User: The target is a methyltransferase domain-containing protein from Streptomyces, possibly just one domain of it, and the binder is a 68-residue minibinder.

Target sequence: MDVGAGTGRDAAALARRGYQVVAAEPVRELREVAQRLHSSEDIRWAEDSLPELSRLEGAFELTLLSAVWMHLPPTARGQAMKRLAALLAPSGLLVVSLRRGAPPTDRVMSDVPAEEVVRDAQQAGLQLVRLVEEGADRLGRAEVWWQTVALRKGEA

Starting binder: DFDDDDDDDDFEKLLEEVLKLFEEIKKGGGPSDKTMDEFLDMILKFLKLWRDQDDDDNEGFQIFIKAD

Predicted complex (target, then binder):
Amino acid sequence: MDVGAGTGRDAAALARRGYQVVAAEPVRELREVAQRLHSSEDIRWAEDSLPELSRLEGAFELTLLSAVWMHLPPTARGQAMKRLAALLAPSGLLVVSLRRGAPPTDRVMSDVPAEEVVRDAQQAGLQLVRLVEEGADRLGRAEVWWQTVALRKGEA
Amino acid sequence: DFDDDDDDDDFEKLLEEVLKLFEEIKKGGGPSDKTMDEFLDMILKFLKLWRDQDDDDNEGFQIFIKAD
């Protein structure tokens, strides 16, 4: 059942160290569990998600997206990247982790290569800092592997 | 080192290193390539550690961070 608890652990650790943390979790039940588990930390739990992120505001210095990009339909990816770039502070960093490999047959997702993410990011004015390919799972390279893209907004 | 609860201790140590490098990168004057590489290596370890804990049931996560 609950994934929000794990995401809350990371957000709580950052908040305990004085960072202002916004965790976007659109599913109310998961958000409510995380809020109860981490109620003593200064975390803003936002009912929001890609591609709109319409309820977030401000300039974030670090944005982490793990395993969410592949669920965006192709037509939403440009909008999503422009919004992410707009939410970054000058010199801010965006890190996107991508699950590669054949999508599960019972899930709506795509196999999105890092090169496409980089292209969308560059069109939104972000700069590629690093592209990393992590190893395949235990069944070899044909099943699941991971790519991570680090992108940076220019100075003001 | 003398802490028996290694998973939590490893997570906290990794996070401290990530944030130390993050603060160095924010100071302006541009980080050295070495500092940026170290930061990104630590971020990758952080993301991998997280994925190991939030297997299959997760739709991923979106976290946004501002400095104080």

What is the site like?

Advisor: It is a largely nonpolar stretch of sheet and helix, bordered by charged residues. The binder's strand, around residues 61 to 66, makes backbone hydrogen bonds with target Q20, V22 and A24 on one side and E61, L62, L64 and S66 on the other. Its first helix lies against target L14, R17 and Y19, and its second against L93, R130 and V132. All structures and binding outcomes here are computational estimates, not measurements.

User: What happens with F64P and I65V in the binder's strand?

Advisor: F64 nestles among target L53, L56, F60, T63 and L84, while I65 touches L14, Y19 and L62. The variant underperforms the start in silico and is dropped. It cannot be placed reliably on the target. Proline probably disrupts strand pairing and vacates the pocket, though I65V may contribute.

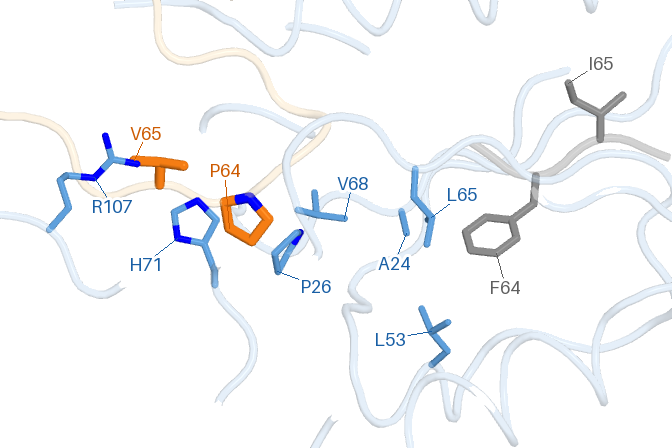
F64P and I65V are overlaid on the earlier pose near target L53, L65 and V68, with old side chains gray, new ones orange and target residues blue. Each close-up shows one of several predicted models, with close polar atoms joined by dashes; a bond that most other predictions lack is treated as absent in the text.

User: What about E16M and Q62M?

Advisor: E16, in the first helix, forms a salt bridge with target R17, and strand residue Q62 contacts target A24, L65 and V68. This pair outperforms the start in silico and becomes the running best. The pose shifts, M16 meets target L14, and M62 additionally reaches target L50 and L53 while losing a backbone bond to A24. Flexible, nonpolar methionine plausibly suits these leucines, but neither change can be credited alone.

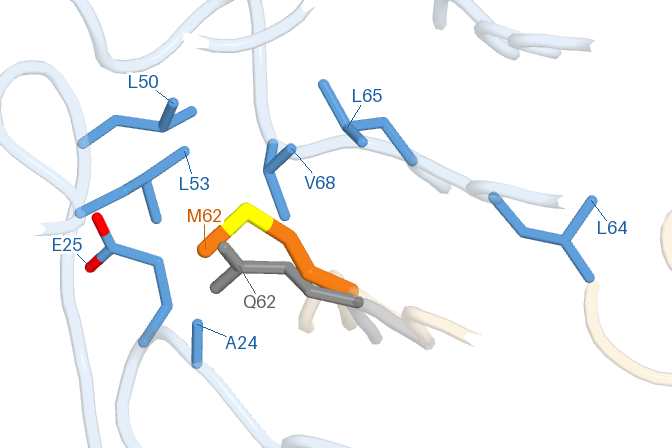
Q62M is shown with target A24, L50, L53, L65 and V68.

User: And D5E with L15F?

Advisor: In the running best, neither loop residue D5 nor first-helix L15 has a steady target partner. The result is level in silico, so neither change is kept. F15 reaches target V21, apparently too small an addition to matter.

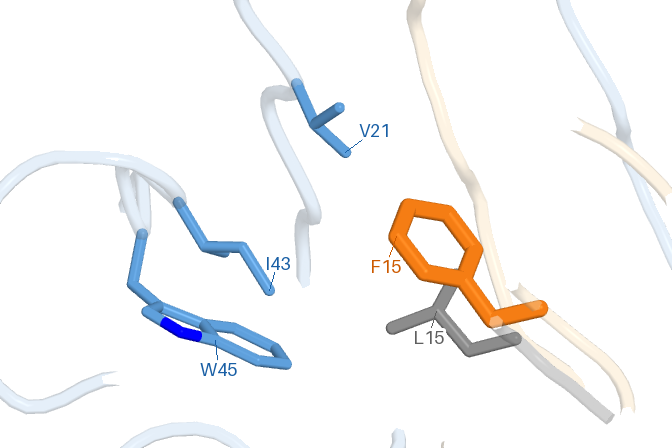
L15F appears beside target V21, I43 and W45.

User: How do the loop changes E59A and D68N fare?

Advisor: E59 grazes target P26 and R107, and D68 grazes target G18. The variant ties the running best in silico and is set aside. A59 brushes target A67, while N68 hydrogen-bonds to target G18 and Q20. Bonds at an exposed chain end may be worth little.

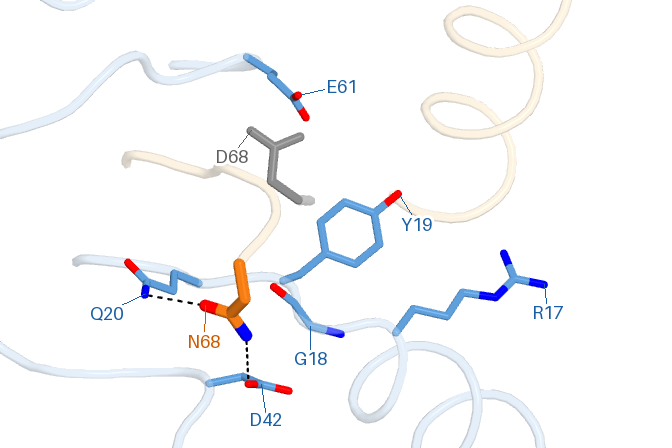
D68N is drawn with target G18, Y19 and Q20.

User: What of V18F and F22D in the first helix?

Advisor: V18 skims target L62, while F22 rests against target Y19, E61 and L62. Performance is unchanged in silico, and the running best stays. F18 takes over that patch, and D22 hydrogen-bonds to target Y19 but sits near the like-charged E61. The new ring may compensate for the lost one.

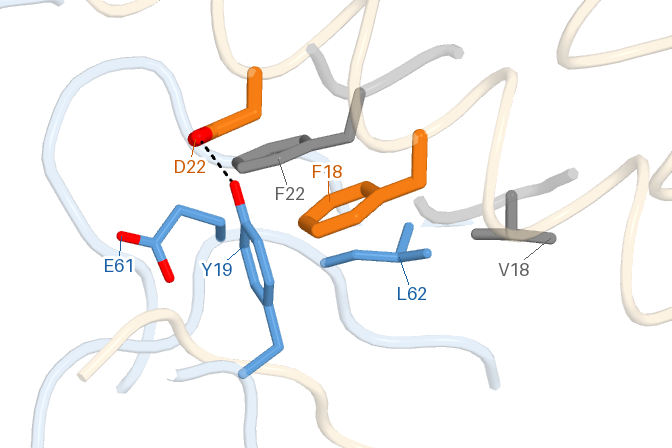
V18F and F22D are shown by target Y19, E61 and L62, with the old binder overlaid on the new pose.

User: What do D52E and A67K do?

Advisor: D52, in the second helix, pairs with target R138, and strand residue A67 touches target Y19. They make no real difference in silico and are not retained. E52 loses the salt bridge, and K67 only grazes the area around target Y19, suggesting that neither old contact is essential.

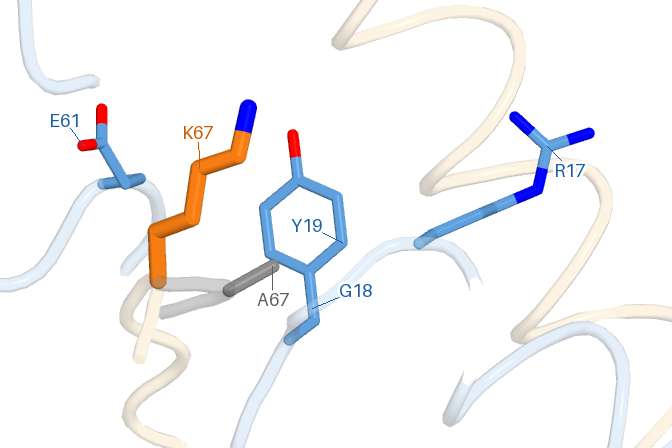
A67K appears with target R17, G18, Y19 and E61.

User: How about L15M and G60S?

Advisor: L15 lacks a steady partner, and loop residue G60 lightly touches target V27 and S66 to V68. In silico the variant matches the running best, which stands. M15 remains unengaged, while S60 hydrogen-bonds to the backbone of target A67. Losing the bond from binder E23 to target Y19 may offset that.

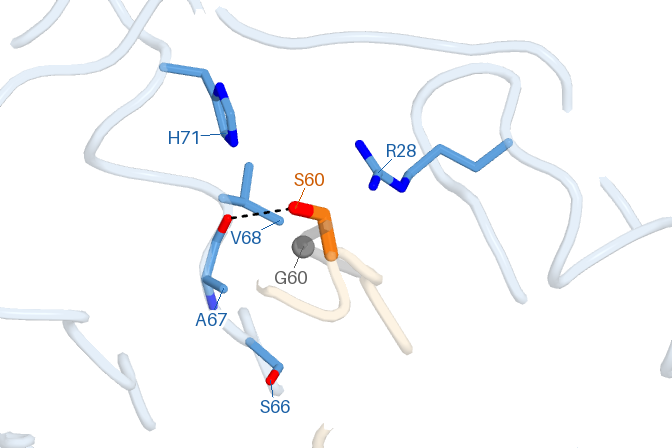
G60S is shown near target S66, A67 and V68.

User: And F39L with L44F in the second helix?

Advisor: F39 lies against target L62 and L93, and L44 against target V132 and T148. The swap comes out even in silico and is left behind. F44 adds target V95 and R130, but L39 hardly reaches target L93, and binder I43 leaves target L64. Gains and losses probably cancel.

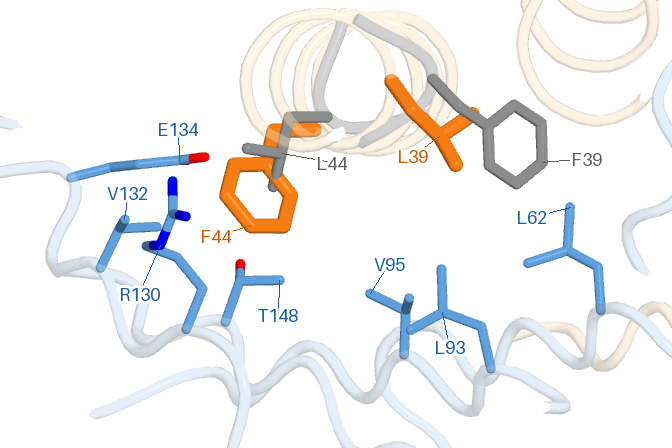
F39L and L44F are drawn with target L62, L93, V95 and V132.

User: What about E23Q and D52S?

Advisor: First-helix E23 forms a salt bridge with target R17 and a hydrogen bond with Y19, while D52 pairs with target R138. The outcome is a tie in silico, so both acids stay. Q23 still contacts target Y19, but both salt bridges vanish, so they seem to contribute little.

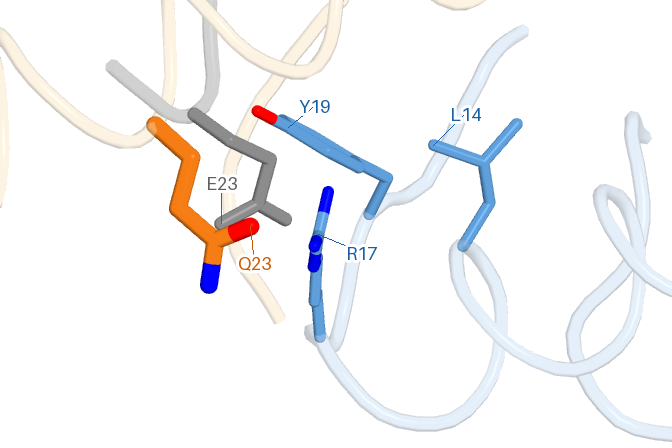
E23Q appears beside target L14, R17 and Y19.

User: What comes of D8L and K20D?

Advisor: Neither first-helix residue steadily touches the target in the running best. The variant performs similarly in silico and is not adopted. L8 meets target V33 and R36, while D20 stays free. The added packing may be too peripheral to help.

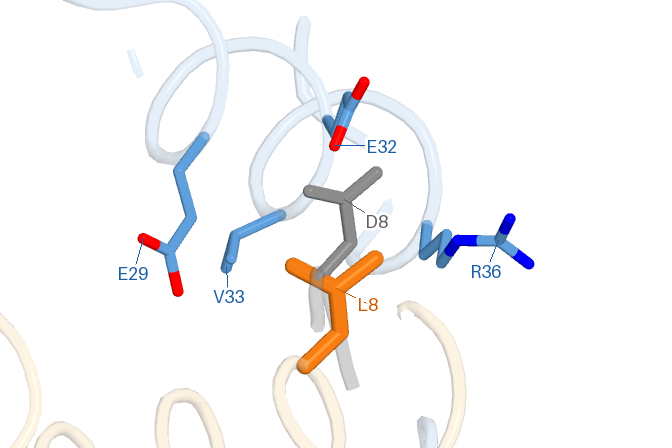
D8L is shown near target V33 and R36, with the old binder overlaid on the new pose.

User: And K48R with D68S?

Advisor: Second-helix K48 pairs with target E134, and D68 brushes target G18. Little moves in silico, leaving the running best in place. R48 preserves the charge and salt bridge, and S68 hydrogen-bonds to target G18, again suggesting little reward for bonds at this end.

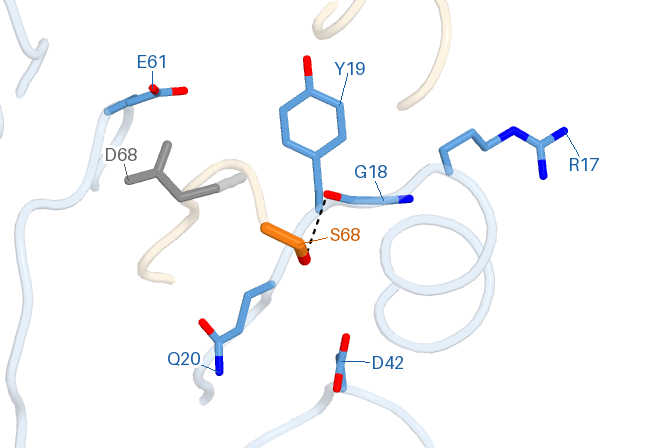
D68S is drawn with target G18, Y19 and Q20.

User: How do E12D and F22W compare?

Advisor: First-helix E12 touches target V33 and pairs with R36, while F22 covers target Y19, E61 and L62. The variant draws level in silico and is not kept. The shorter D12 loses its contacts, and W22 hydrogen-bonds to target E61. Both positions appear fairly tolerant.

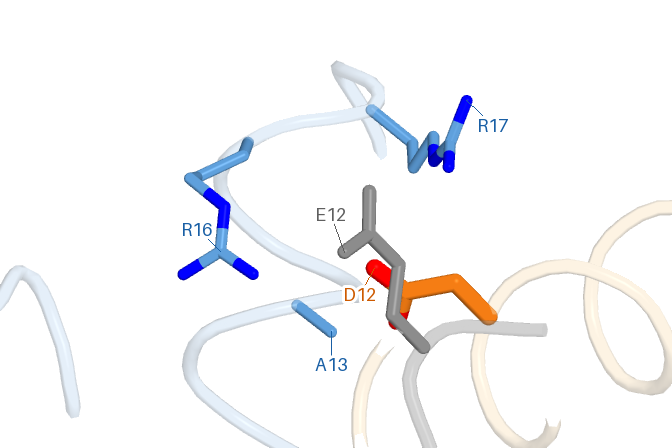
E12D appears near target A13, R16 and R17, with the old binder overlaid on the new pose.

User: What happens with F46L and D56Q?

Advisor: Second-helix F46 leans on target L64, and loop residue D56 has no steady partner. The pair is neutral in silico, so the running best holds. L46 scarcely reaches target L64 and Q56 stays free, suggesting that this ring is dispensable.

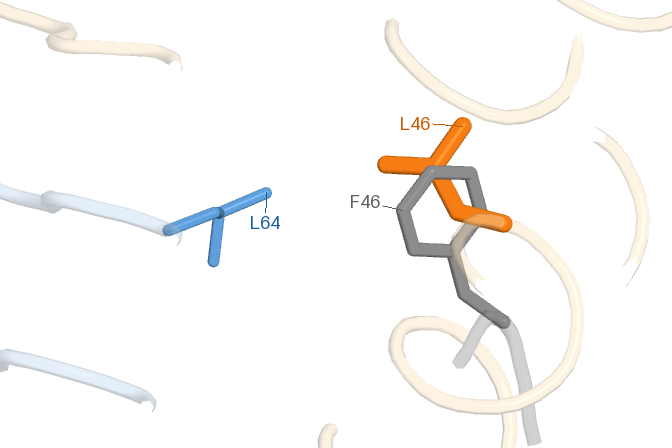
F46L is shown with target L64.

User: What about L47F and I63L?

Advisor: Second-helix L47 only skims target S66, V95, S97 and T148, while strand residue I63 pairs its backbone with target L64. In silico this variant outperforms the running best and replaces it. F47 settles against target L64, L65, S66, V95 and S97. L63 keeps its backbone pairing and adds packing against target A23 and L64, and binder D33 gains a salt bridge to target R130. Together the changes probably fill loose space over the sheet.

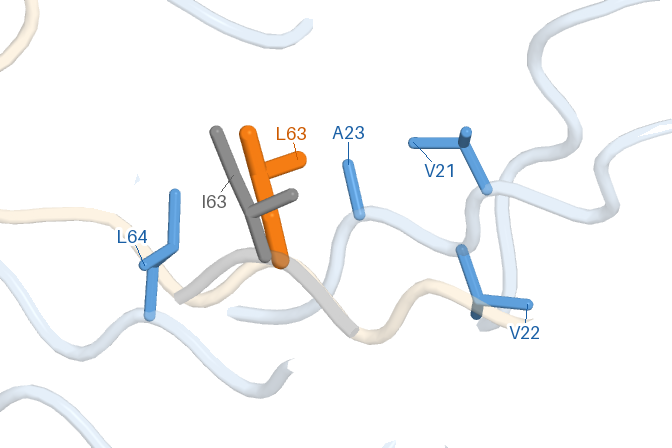
I63L is drawn with target V21, V22, A23 and L64.

User: And G60Q with F61L?

Advisor: G60 grazes target P26, V27 and S66 to V68, while strand residue F61 touches target L30 and S66. The pair outperforms the running best in silico, and both changes carry forward. Q60 lies against target V68 and hydrogen-bonds to H71, while L61 keeps only the backbone bond to target S66. Binder F11 also moves onto target H38 and I43. Glutamine may help by reaching farther than the earlier serine, but its effect is not isolated.

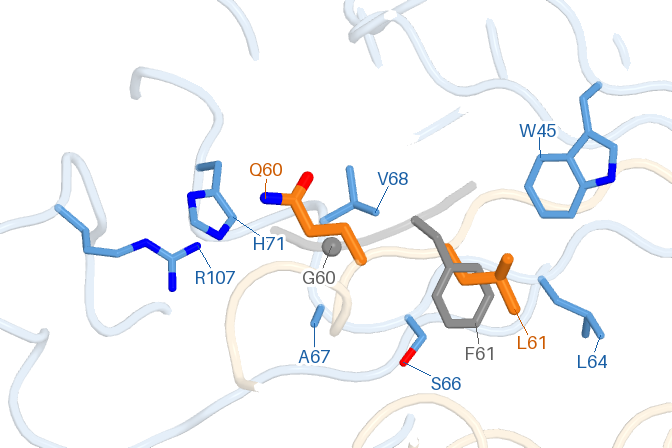
G60Q and F61L appear with target S66, V68 and H71.

User: What do A67R and D68N do?

Advisor: A67 brushes target G18, Y19 and E61, and D68 now hydrogen-bonds to target G18 and Q20. The variant is on par in silico and is set aside. R67 rests on target Y19 and E61, while N68 largely repeats existing contacts, which may explain the tie.

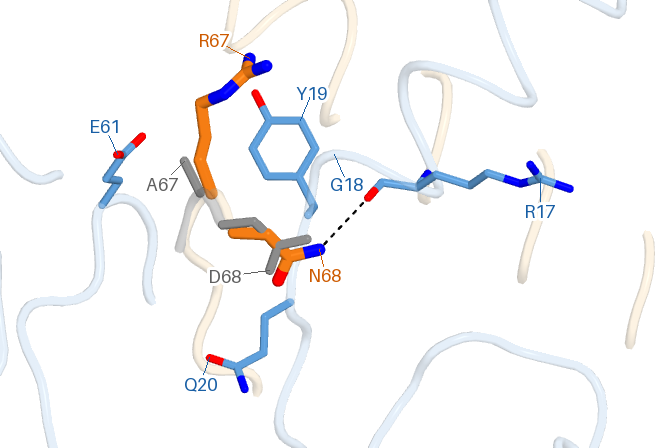
A67R and D68N are shown by target G18, Y19, Q20 and E61.

User: How about F11E and E59A?

Advisor: First-helix F11 sits against target H38, E41 and I43, and E59 touches target A67. This variant underperforms the running best in silico and is discarded. E11 merely grazes target R36, A59 skims target S66 and A67, and binder W50 loses target W45. Replacing a ring with an acid near target E41 is the likelier cause, since E59A appeared in an earlier tie, though in a different background.

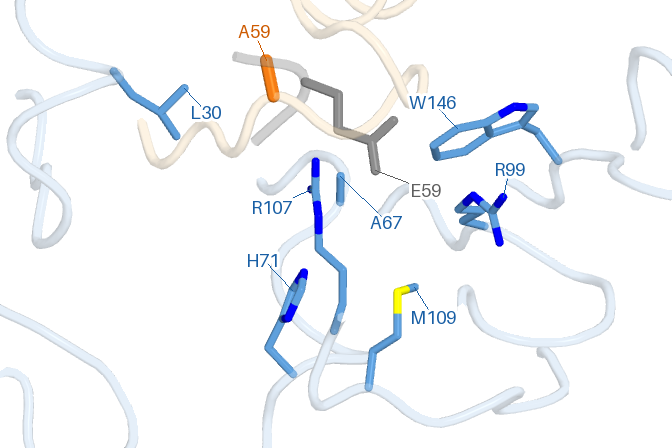
E59A is drawn with target A67, H71 and R107.

User: And D9K with L49Y?

Advisor: First-helix D9 hydrogen-bonds to the backbone of target G8, while second-helix L49 has no steady partner. The result is about the same in silico, and neither change is kept. Neither new residue engages the target, and binder I43 and W50 lose contact with target L64 and W45, respectively. The contacts do not explain why this is tolerated.

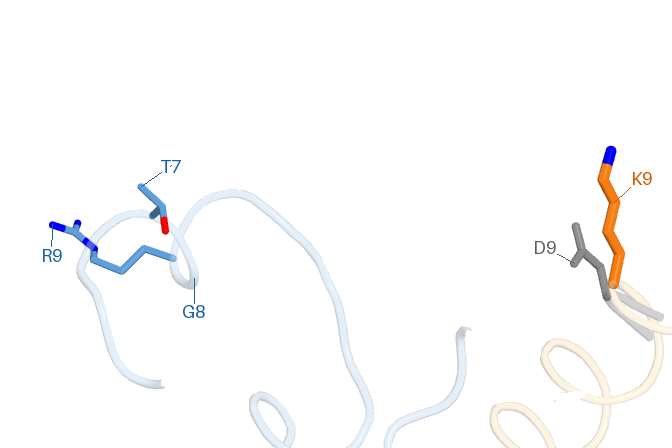
D9K appears near target T7, G8 and R9.

User: Which design is best overall?

Advisor: The one carrying E16M, L47F, G60Q, F61L, Q62M and I63L. It far outperforms the start in silico, and its interface is predicted with confidence.

Final binder: DFDDDDDDDDFEKLLMEVLKLFEEIKKGGGPSDKTMDEFLDMILKFFKLWRDQDDDDNEQLMLFIKAD

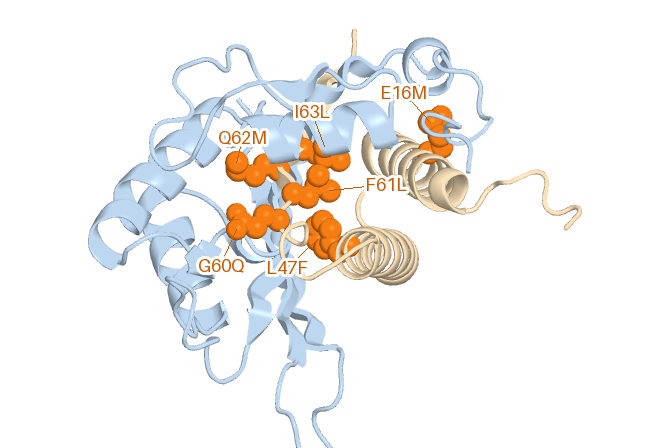
The final complex has the target in pale blue and the binder in pale orange, with side chains that differ from the start as orange spheres.

User: So what does this target want from a binder?

Advisor: The predictions favor a strand paired with the target's sheet on both edges and carrying nonpolar side chains. Binder M62 faces target L50 and L65, L63 meets target A23 and L64, F64 fills the pocket around target L56 and F60, and I65 touches target Y19 and L62. Just before the strand, they favor a long polar residue, Q60, reaching target H71, alongside binder L61.

On the helices, the favored design puts rings at binder 11, by target H38 and I43, and at binder 47, over target L64 and V95. Methionine at binder 16 meets target L14, and nonpolar residues at binder 39, 40, 43 and 44 cover the sheet. Because the changes come in pairs, these individual roles are inferences.

Extra hydrogen bonds at the binder's tail and the salt bridges tested at its edges show little predicted value. The predictions argue against proline and smaller side chains in the middle of the strand, and probably against an acid at binder position 11.